# Fitting a helical minibinder to a DUF4157 protein

A phenylalanine sat in a short loop of the target, offering its ring to both helices of a 66-residue minibinder. Around it stretched a largely hydrophobic surface of strands, loops and helices. The target was a DUF4157 domain-containing protein from a Poribacteria bacterium.

Target sequence: MLSIRHWKPLFIQHQPILICLSYLAPIEIHAITLGPIVFSRNKIGAVTKNHESIHFQQYLETLFIGFLLVYLWDWLMGLFKYRDGRKAYFSIRTEQEAYRHQQDLTYLQTGRRRWTWLKE

Starting binder: SEAARRMGITYLTLSLGFMKFLQAIGKTIVAEDPEMSGEEKAEAEEAFEDMDHMKDDLQDIIDALQ

A model of the two together, with the target as the first chain:
Amino acid sequence: MLSIRHWKPLFIQHQPILICLSYLAPIEIHAITLGPIVFSRNKIGAVTKNHESIHFQQYLETLFIGFLLVYLWDWLMGLFKYRDGRKAYFSIRTEQEAYRHQQDLTYLQTGRRRWTWLKE
Amino acid sequence: SEAARRMGITYLTLSLGFMKFLQAIGKTIVAEDPEMSGEEKAEAEEAFEDMDHMKDDLQDIIDALQ
Repeated sequence: MLSIRHWKPLFIQHQPILICLSYLAPIEIHAITLGPIVFSRNKIGAVTKNHESIHFQQYLETLFIGFLLVYLWDWLMGLFKYRDGRKAYFSIRTEQEAYRHQQDLTYLQTGRRRWTWLKE
Repeated sequence: SEAARRMGITYLTLSLGFMKFLQAIGKTIVAEDPEMSGEEKAEAEEAFEDMDHMKDDLQDIIDALQ
């Protein structure tokens, strides 16, 4: 029930929130998925929309708060393992799924299995 | 078990709060954006209604666990 009506999140352009979040993050953030809403600095293309839509499905699978906990945990473990923020970012399981499949614009409709990112 | 039930209630309550917070921010941005078209606003309102349904479902589950 919770997942079927939300195949795609709401996309909103809002530079101030992304600028603020970039001050808190180790990298400049150009688009981010926060629950059911994707905030972006500018218009985003289909590949980026697909990437962020994959995160929306991950939010649904973890009942929202769970995504934040897993993301933080994976990032911290990556920092411990690699001692490098960029390498830690690319080690995050939910990001690995998104980057692996973002070019496949049909992924969410036909190819994606629930909790695929747990296997990363 | 009672501990698992309370943890479930807490987890869902936090998720509901997260949803409420983000929806409020989204509504404010949409209401104050002078460059958003009428069609874009209509899509946003539809999404906010979907978020309302998700919040209602979460609340129903929380109520059932109490």

That phenylalanine was target F64. The binder's first helix ran from target I65 past L34 to F39, while its second lay along target L10, P36 and L2. Let's walk through a ranked series of variants, each made from the best design so far and compared with it. All structures and binding effects were computed, not measured, and may be mistaken.

## L22G

In the prediction, the L22G variant looked like a far worse binder than the starting design. Binder L22, in the first helix, had rested against L34 on a target strand. With glycine, no reliable bound arrangement emerged. Glycine has no side chain to bury and also loosens helices, so either effect could have contributed. Leucine stayed.

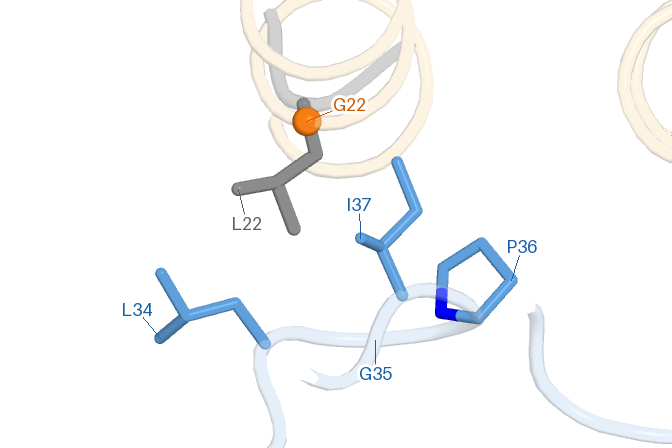
L22G beside target L34, G35, P36 and I37, with the old side chain in gray, the new in orange and target residues in blue. In every panel, a dashed line is a polar contact in that particular model; the text follows the consensus of the predictions, so the two can differ.

## I29Q

With I29Q, the binder was predicted to hold the target less avidly. Binder I29, late in the first helix, had lain against target H14 and F39, and the glutamine variant could not be placed with confidence. A polar amide was plausibly a poor substitute for hydrocarbon beside those rings, and the mutation was dropped.

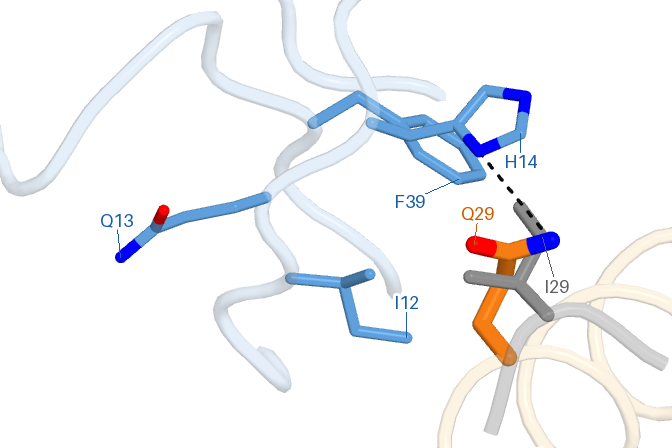
I29Q with target I12, Q13, H14 and F39.

## Y11L and D50G

Once Y11L and D50G were introduced, the modelled interaction weakened. Binder Y11, in the first helix, had hydrogen-bonded to the backbone of target T62 and G66 and pressed against L63, I65 and G66. Binder D50, in the second helix, had only grazed target H6.

The new complex was too uncertain to interpret. Losing the aromatic ring may have hurt, as may putting glycine in a helix, but we cannot separate the two. Neither mutation was kept.

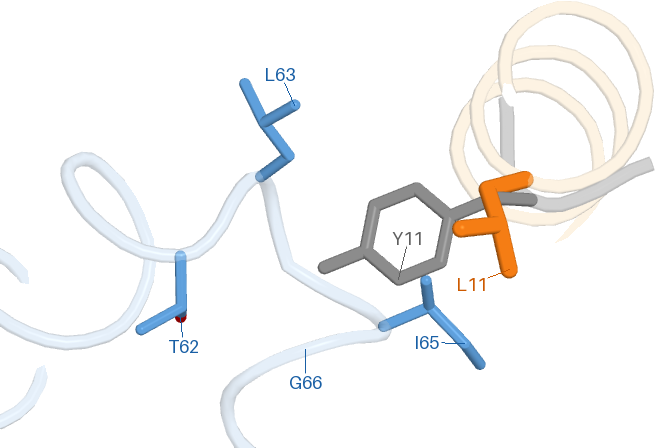
Y11L with target T62, L63, I65 and G66.

## I29A

For the I29A variant, binding was expected to decrease relative to the best design so far. Again no dependable pose emerged, and alanine was probably too short to reach target H14 and F39 as isoleucine had. Taken with glutamine, this suggested that binder position 29 needed both bulk and nonpolar character. The starting design remained in place.

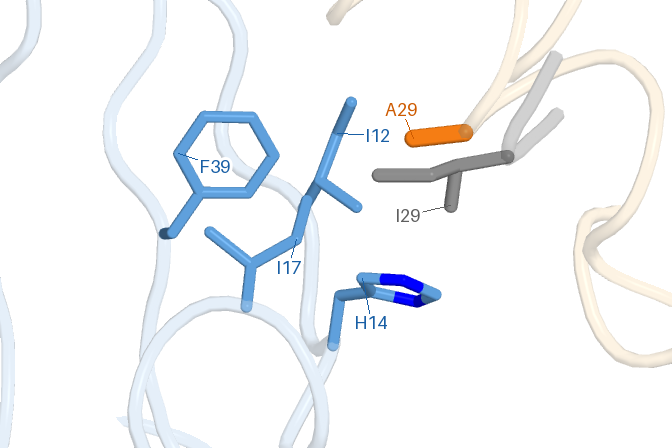
I29A with target I12, H14, I17 and F39.

## L22M

Against the best design so far, L22M was predicted to make a far better binder. Where leucine had met only target L34, methionine kept that contact and extended to P36, I37 and F39. Its longer, unbranched chain apparently followed this hydrophobic surface more closely.

The second helix adjusted too: binder H53 gained a hydrogen bond to target R5, and binder M54 traded target F64 for F56. L22M was carried forward.

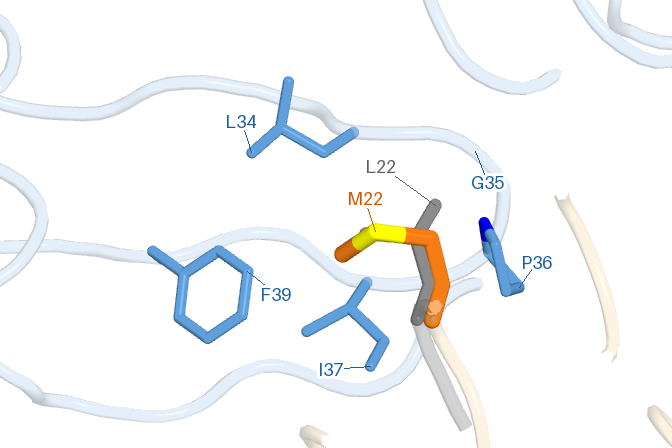
L22M with target L34, G35, P36, I37 and F39.

## Y11W

The computed outcome of Y11W was a loss of binding. Tryptophan kept the hydrogen bond to the target's T62 backbone and still leaned on L63 and G66, but it gave up the G66 bond and the I65 contact.

Farther away, binder M22 lost target I37, and binder H53 and M54 lost their new partners, target R5 and F56. The larger ring may have shifted how the whole binder sat. Tyrosine was retained.

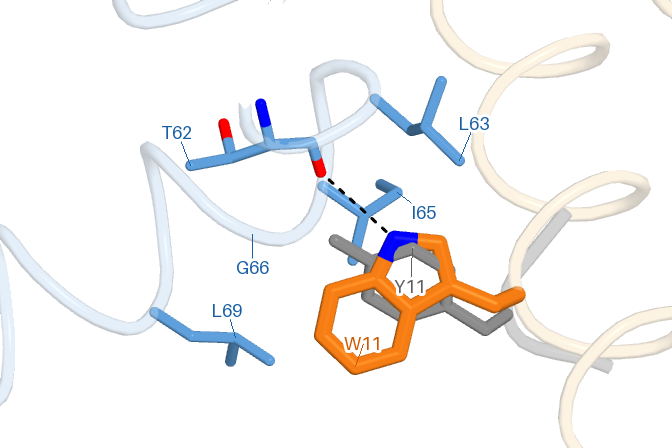
Y11W with target T62, L63, I65, G66 and L69.

## L58A

The L58A variant looked, as modelled, like a worse binder than the best design so far. Neither leucine nor alanine at this second-helix position touched the target consistently, so direct contacts did not explain the result.

Elsewhere, binder D57 lost target L2 and a hydrogen bond to the S3 backbone, and binder M19 lost target P36, although binder M54 regained target F64. Perhaps a longer side chain at position 58 helped position its neighbours. The mutation was set aside.

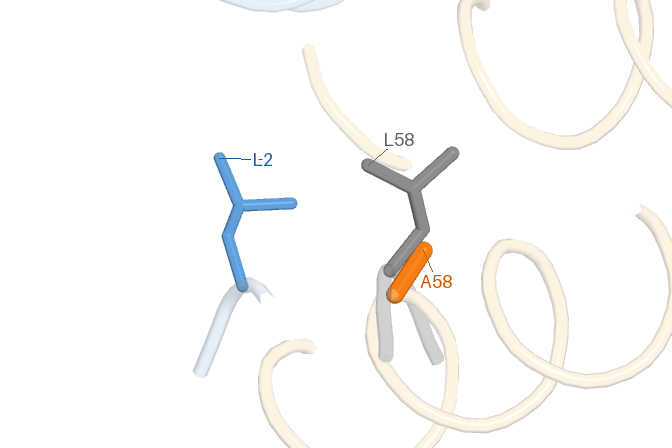
L58A with target L2.

## I61M

With I61M, the prediction was that the binder might well bind more avidly. Isoleucine, near the end of the second helix, had made no lasting contact, whereas methionine reached L63 in the target loop.

The gain came despite the loss of hydrogen bonds from binder H53 to target R5 and from binder D57 to the target S3 backbone. Greater reach may have helped, as may replacing a beta-branched residue with one more comfortable in a helix. I61M joined L22M.

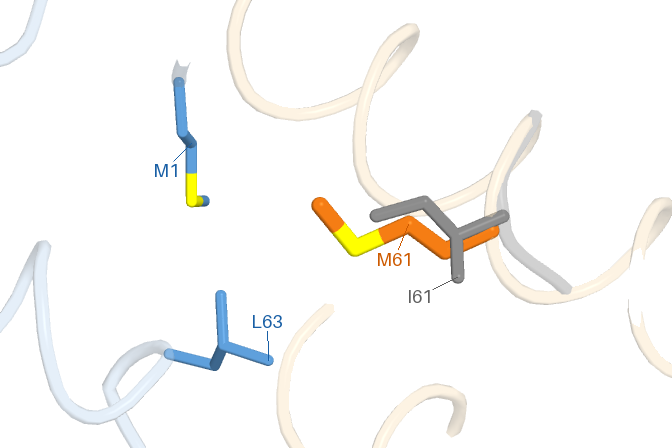
I61M with target M1 and L63.

## M19V and H53E

Once M19V and H53E were introduced, the predicted interaction strengthened. In the first helix, the smaller valine kept methionine's contact with target F64 but let go of P36. In the second, histidine had merely brushed target W7, while glutamate lay against it and formed a hydrogen bond. A carboxylate is a natural partner for the NH of a tryptophan ring.

Binder M54 also gained target P36, and binder L58 gained target F64, possibly because valine left more room. Neither mutation was tested alone, so the credit belonged to the pair, and both were carried forward.

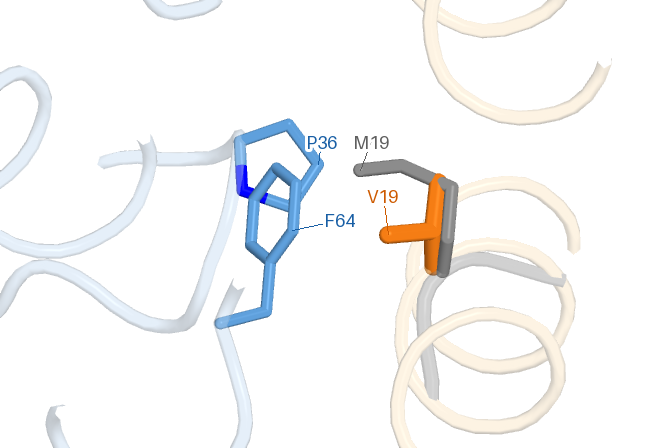
M19V with target P36 and F64.

## L58E

For the L58E variant, binding was expected to stay level with the best design so far. By now binder L58 rested on target L2 and F64. Glutamate only skimmed those residues and L63, while binder S15 gained packing against target L63.

Leucine's hydrophobic contacts therefore seemed dispensable. Recall that alanine had fared worse, although in an earlier design, so side-chain length may have mattered more than greasiness. Leucine stayed.

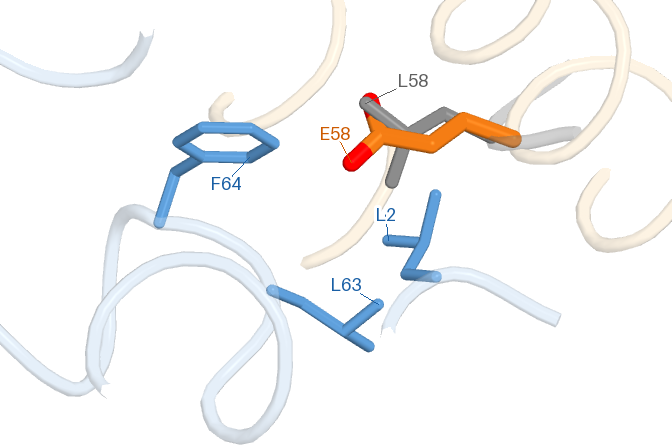
L58E with target L2, L63 and F64.

## M61Q

Against the best design so far, M61Q was predicted to leave binding essentially unchanged. Methionine had been touching target L2 and L63, whereas glutamine scarcely reached L63. Binder A44 also lost target L10.

This sheds some light on I61M. Glutamine and methionine are both flexible and helix-friendly, so their shared shape may have counted for more than methionine's packing. M61 was retained.

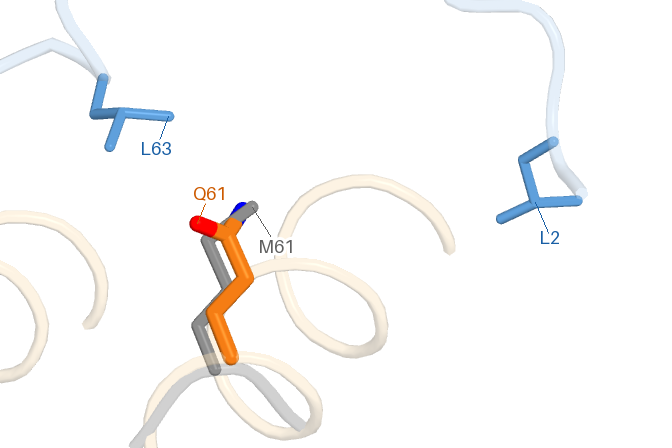
M61Q with target L2 and L63.

## L14F

The modelled outcome of L14F was no real change in binding. Leucine in the first helix had sat against target I65, and phenylalanine did the same, while binder L58 lost target L2. The ring found no additional partner, which may be why the extra bulk brought nothing. The mutation was not adopted.

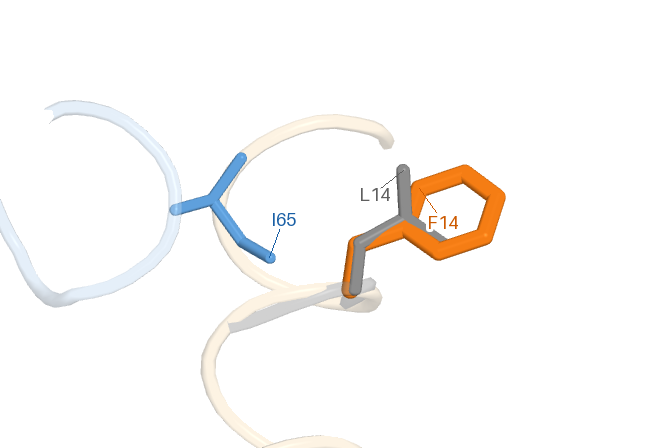
L14F with target I65.

## Y11F and D50L

The variant with Y11F and D50L looked, in the prediction, neither better nor worse than the best design so far. Phenylalanine preserved the packing against target L63, I65 and G66 but lacked tyrosine's hydrogen bonds to the backbone. Binder position 50 lay against target W7 as either aspartate or leucine, and binder E53 lost its hydrogen bond to W7.

Set beside the leucine and tryptophan variants, this suggested that position 11 suited a six-membered aromatic ring, with the hydroxyl optional. Still, D50L could have masked a cost. Neither mutation was kept.

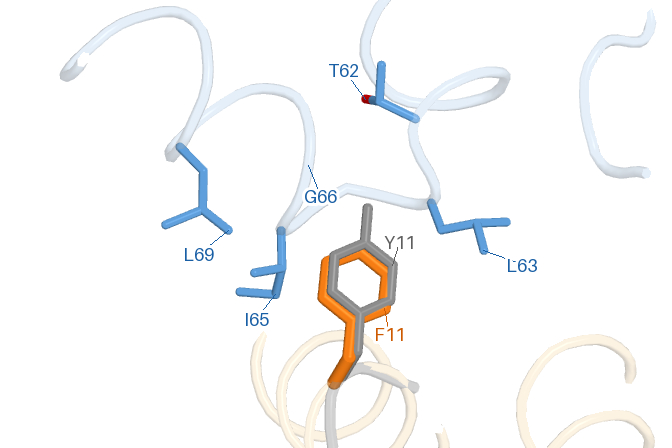
Y11F with target T62, L63, I65, G66 and L69.

## E53D

With E53D, the binder was expected to bind much as before. The shorter aspartate remained against target W7 but no longer hydrogen-bonded to it. That bond was thus unlikely to be the main reason for the earlier gain from M19V and H53E. Glutamate stayed.

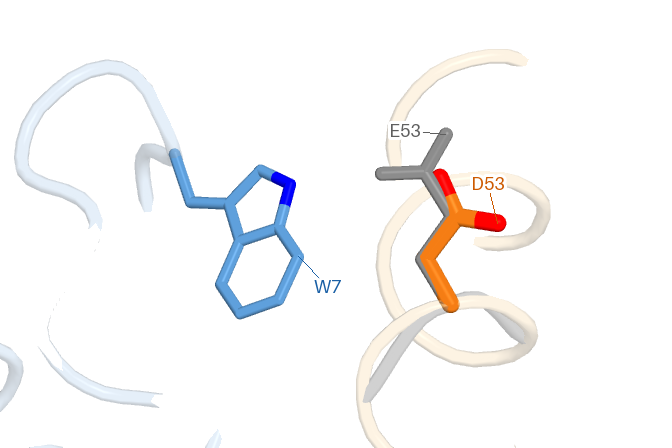
E53D with target W7.

## F18L and L58I

Once F18L and L58I were introduced, the computed interaction persisted at about the same strength. Binder F18, in the middle of the first helix, had nestled among target L34, G35, Y59, F64 and L68, whereas leucine touched F64 and I65. At binder position 58, isoleucine kept target F64 and lost L2.

So much lost packing might have been expected to hurt, and the contacts did not explain why it did not. The pair was not carried forward.

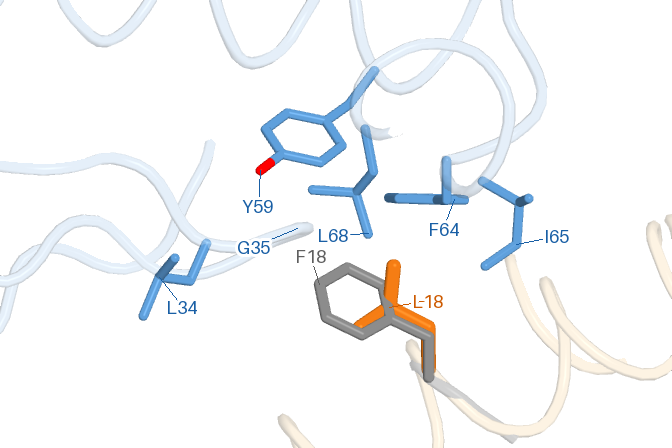
F18L with target L34, G35, Y59, F64, I65 and L68.

## D50N

For the D50N variant, predicted binding stayed level with the best design so far. Asparagine lay against target W7 just as aspartate had. The two are similar in size, so the negative charge at binder position 50 appeared to matter little. Aspartate remained.

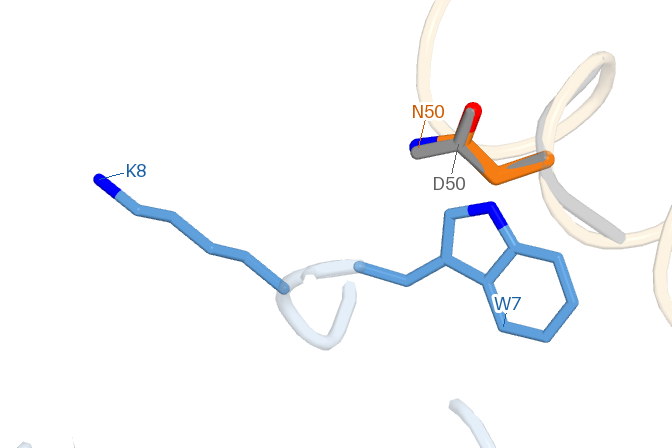
D50N with target W7 and K8.

## D57A

Against the best design so far, D57A was predicted to leave the binder about as good as it had been. Aspartate in the second helix had contacted target L2, while alanine made only a glancing contact with W7.

Binder D50 gained a hydrogen bond to the target K8 backbone and binder M54 regained target F64, but binder A44 and L58 lost target L10 and L2, respectively. These shifts may have cancelled out. The mutation was not kept.

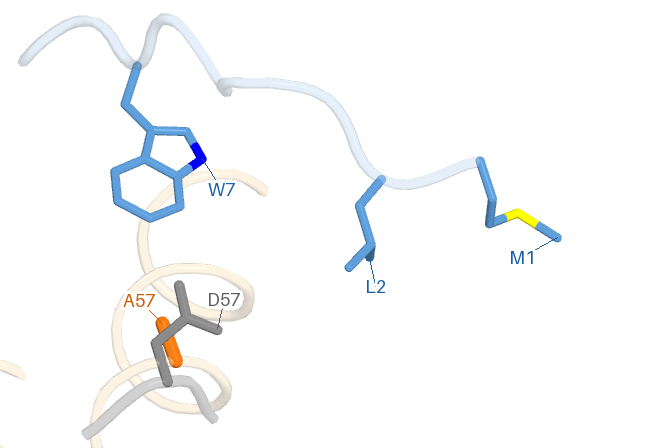
D57A with target M1, L2 and W7.

## The design with M19V, L22M, H53E and I61M

The best design overall carried M19V, L22M, H53E and I61M. It was predicted to bind far better than the start, and its interface was modelled with confidence.

Final binder: SEAARRMGITYLTLSLGFVKFMQAIGKTIVAEDPEMSGEEKAEAEEAFEDMDEMKDDLQDMIDALQ

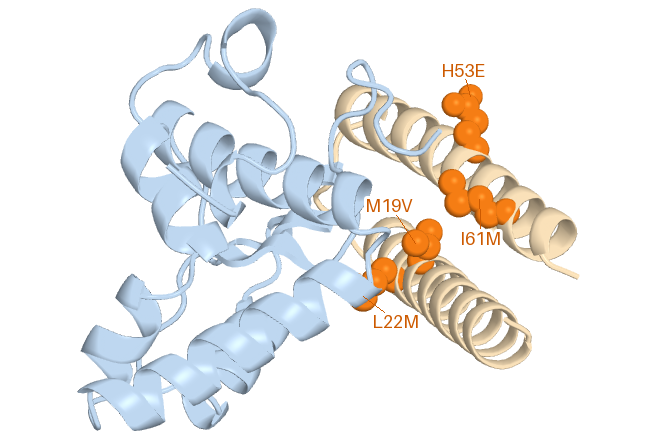
The whole final complex, with the target in pale blue, the binder in pale orange and the side chains that differ from the start as orange spheres.

## What this target wanted from a binder

The predictions favored well-fitted hydrophobic side chains along the binder's first helix. Methionine at position 22 spanned target L34, P36, I37 and F39, and isoleucine at 29 covered target H14 and F39. Tyrosine, or possibly phenylalanine, suited position 11 beside target L63, I65 and G66. Binder positions 14 and 18 accepted leucine or phenylalanine, although 18 was changed only as part of a pair.

On the second helix, the predictions favored a long, flexible residue at 61 and something larger than alanine at 58. An acidic residue at 53, beside target W7, was favored together with valine at 19 on the first helix, beside target F64. Binder positions 50 and 57 tolerated some change, and individual hydrogen bonds seemed to count for little. Binder S15, A44, A47, F48 and M51 also lined the interface but were never varied.

The choices to avoid, by these predictions, were glycine at binder position 22 above all, then alanine or glutamine at 29, tryptophan at 11, alanine at 58, and leucine at 11 combined with glycine at 50.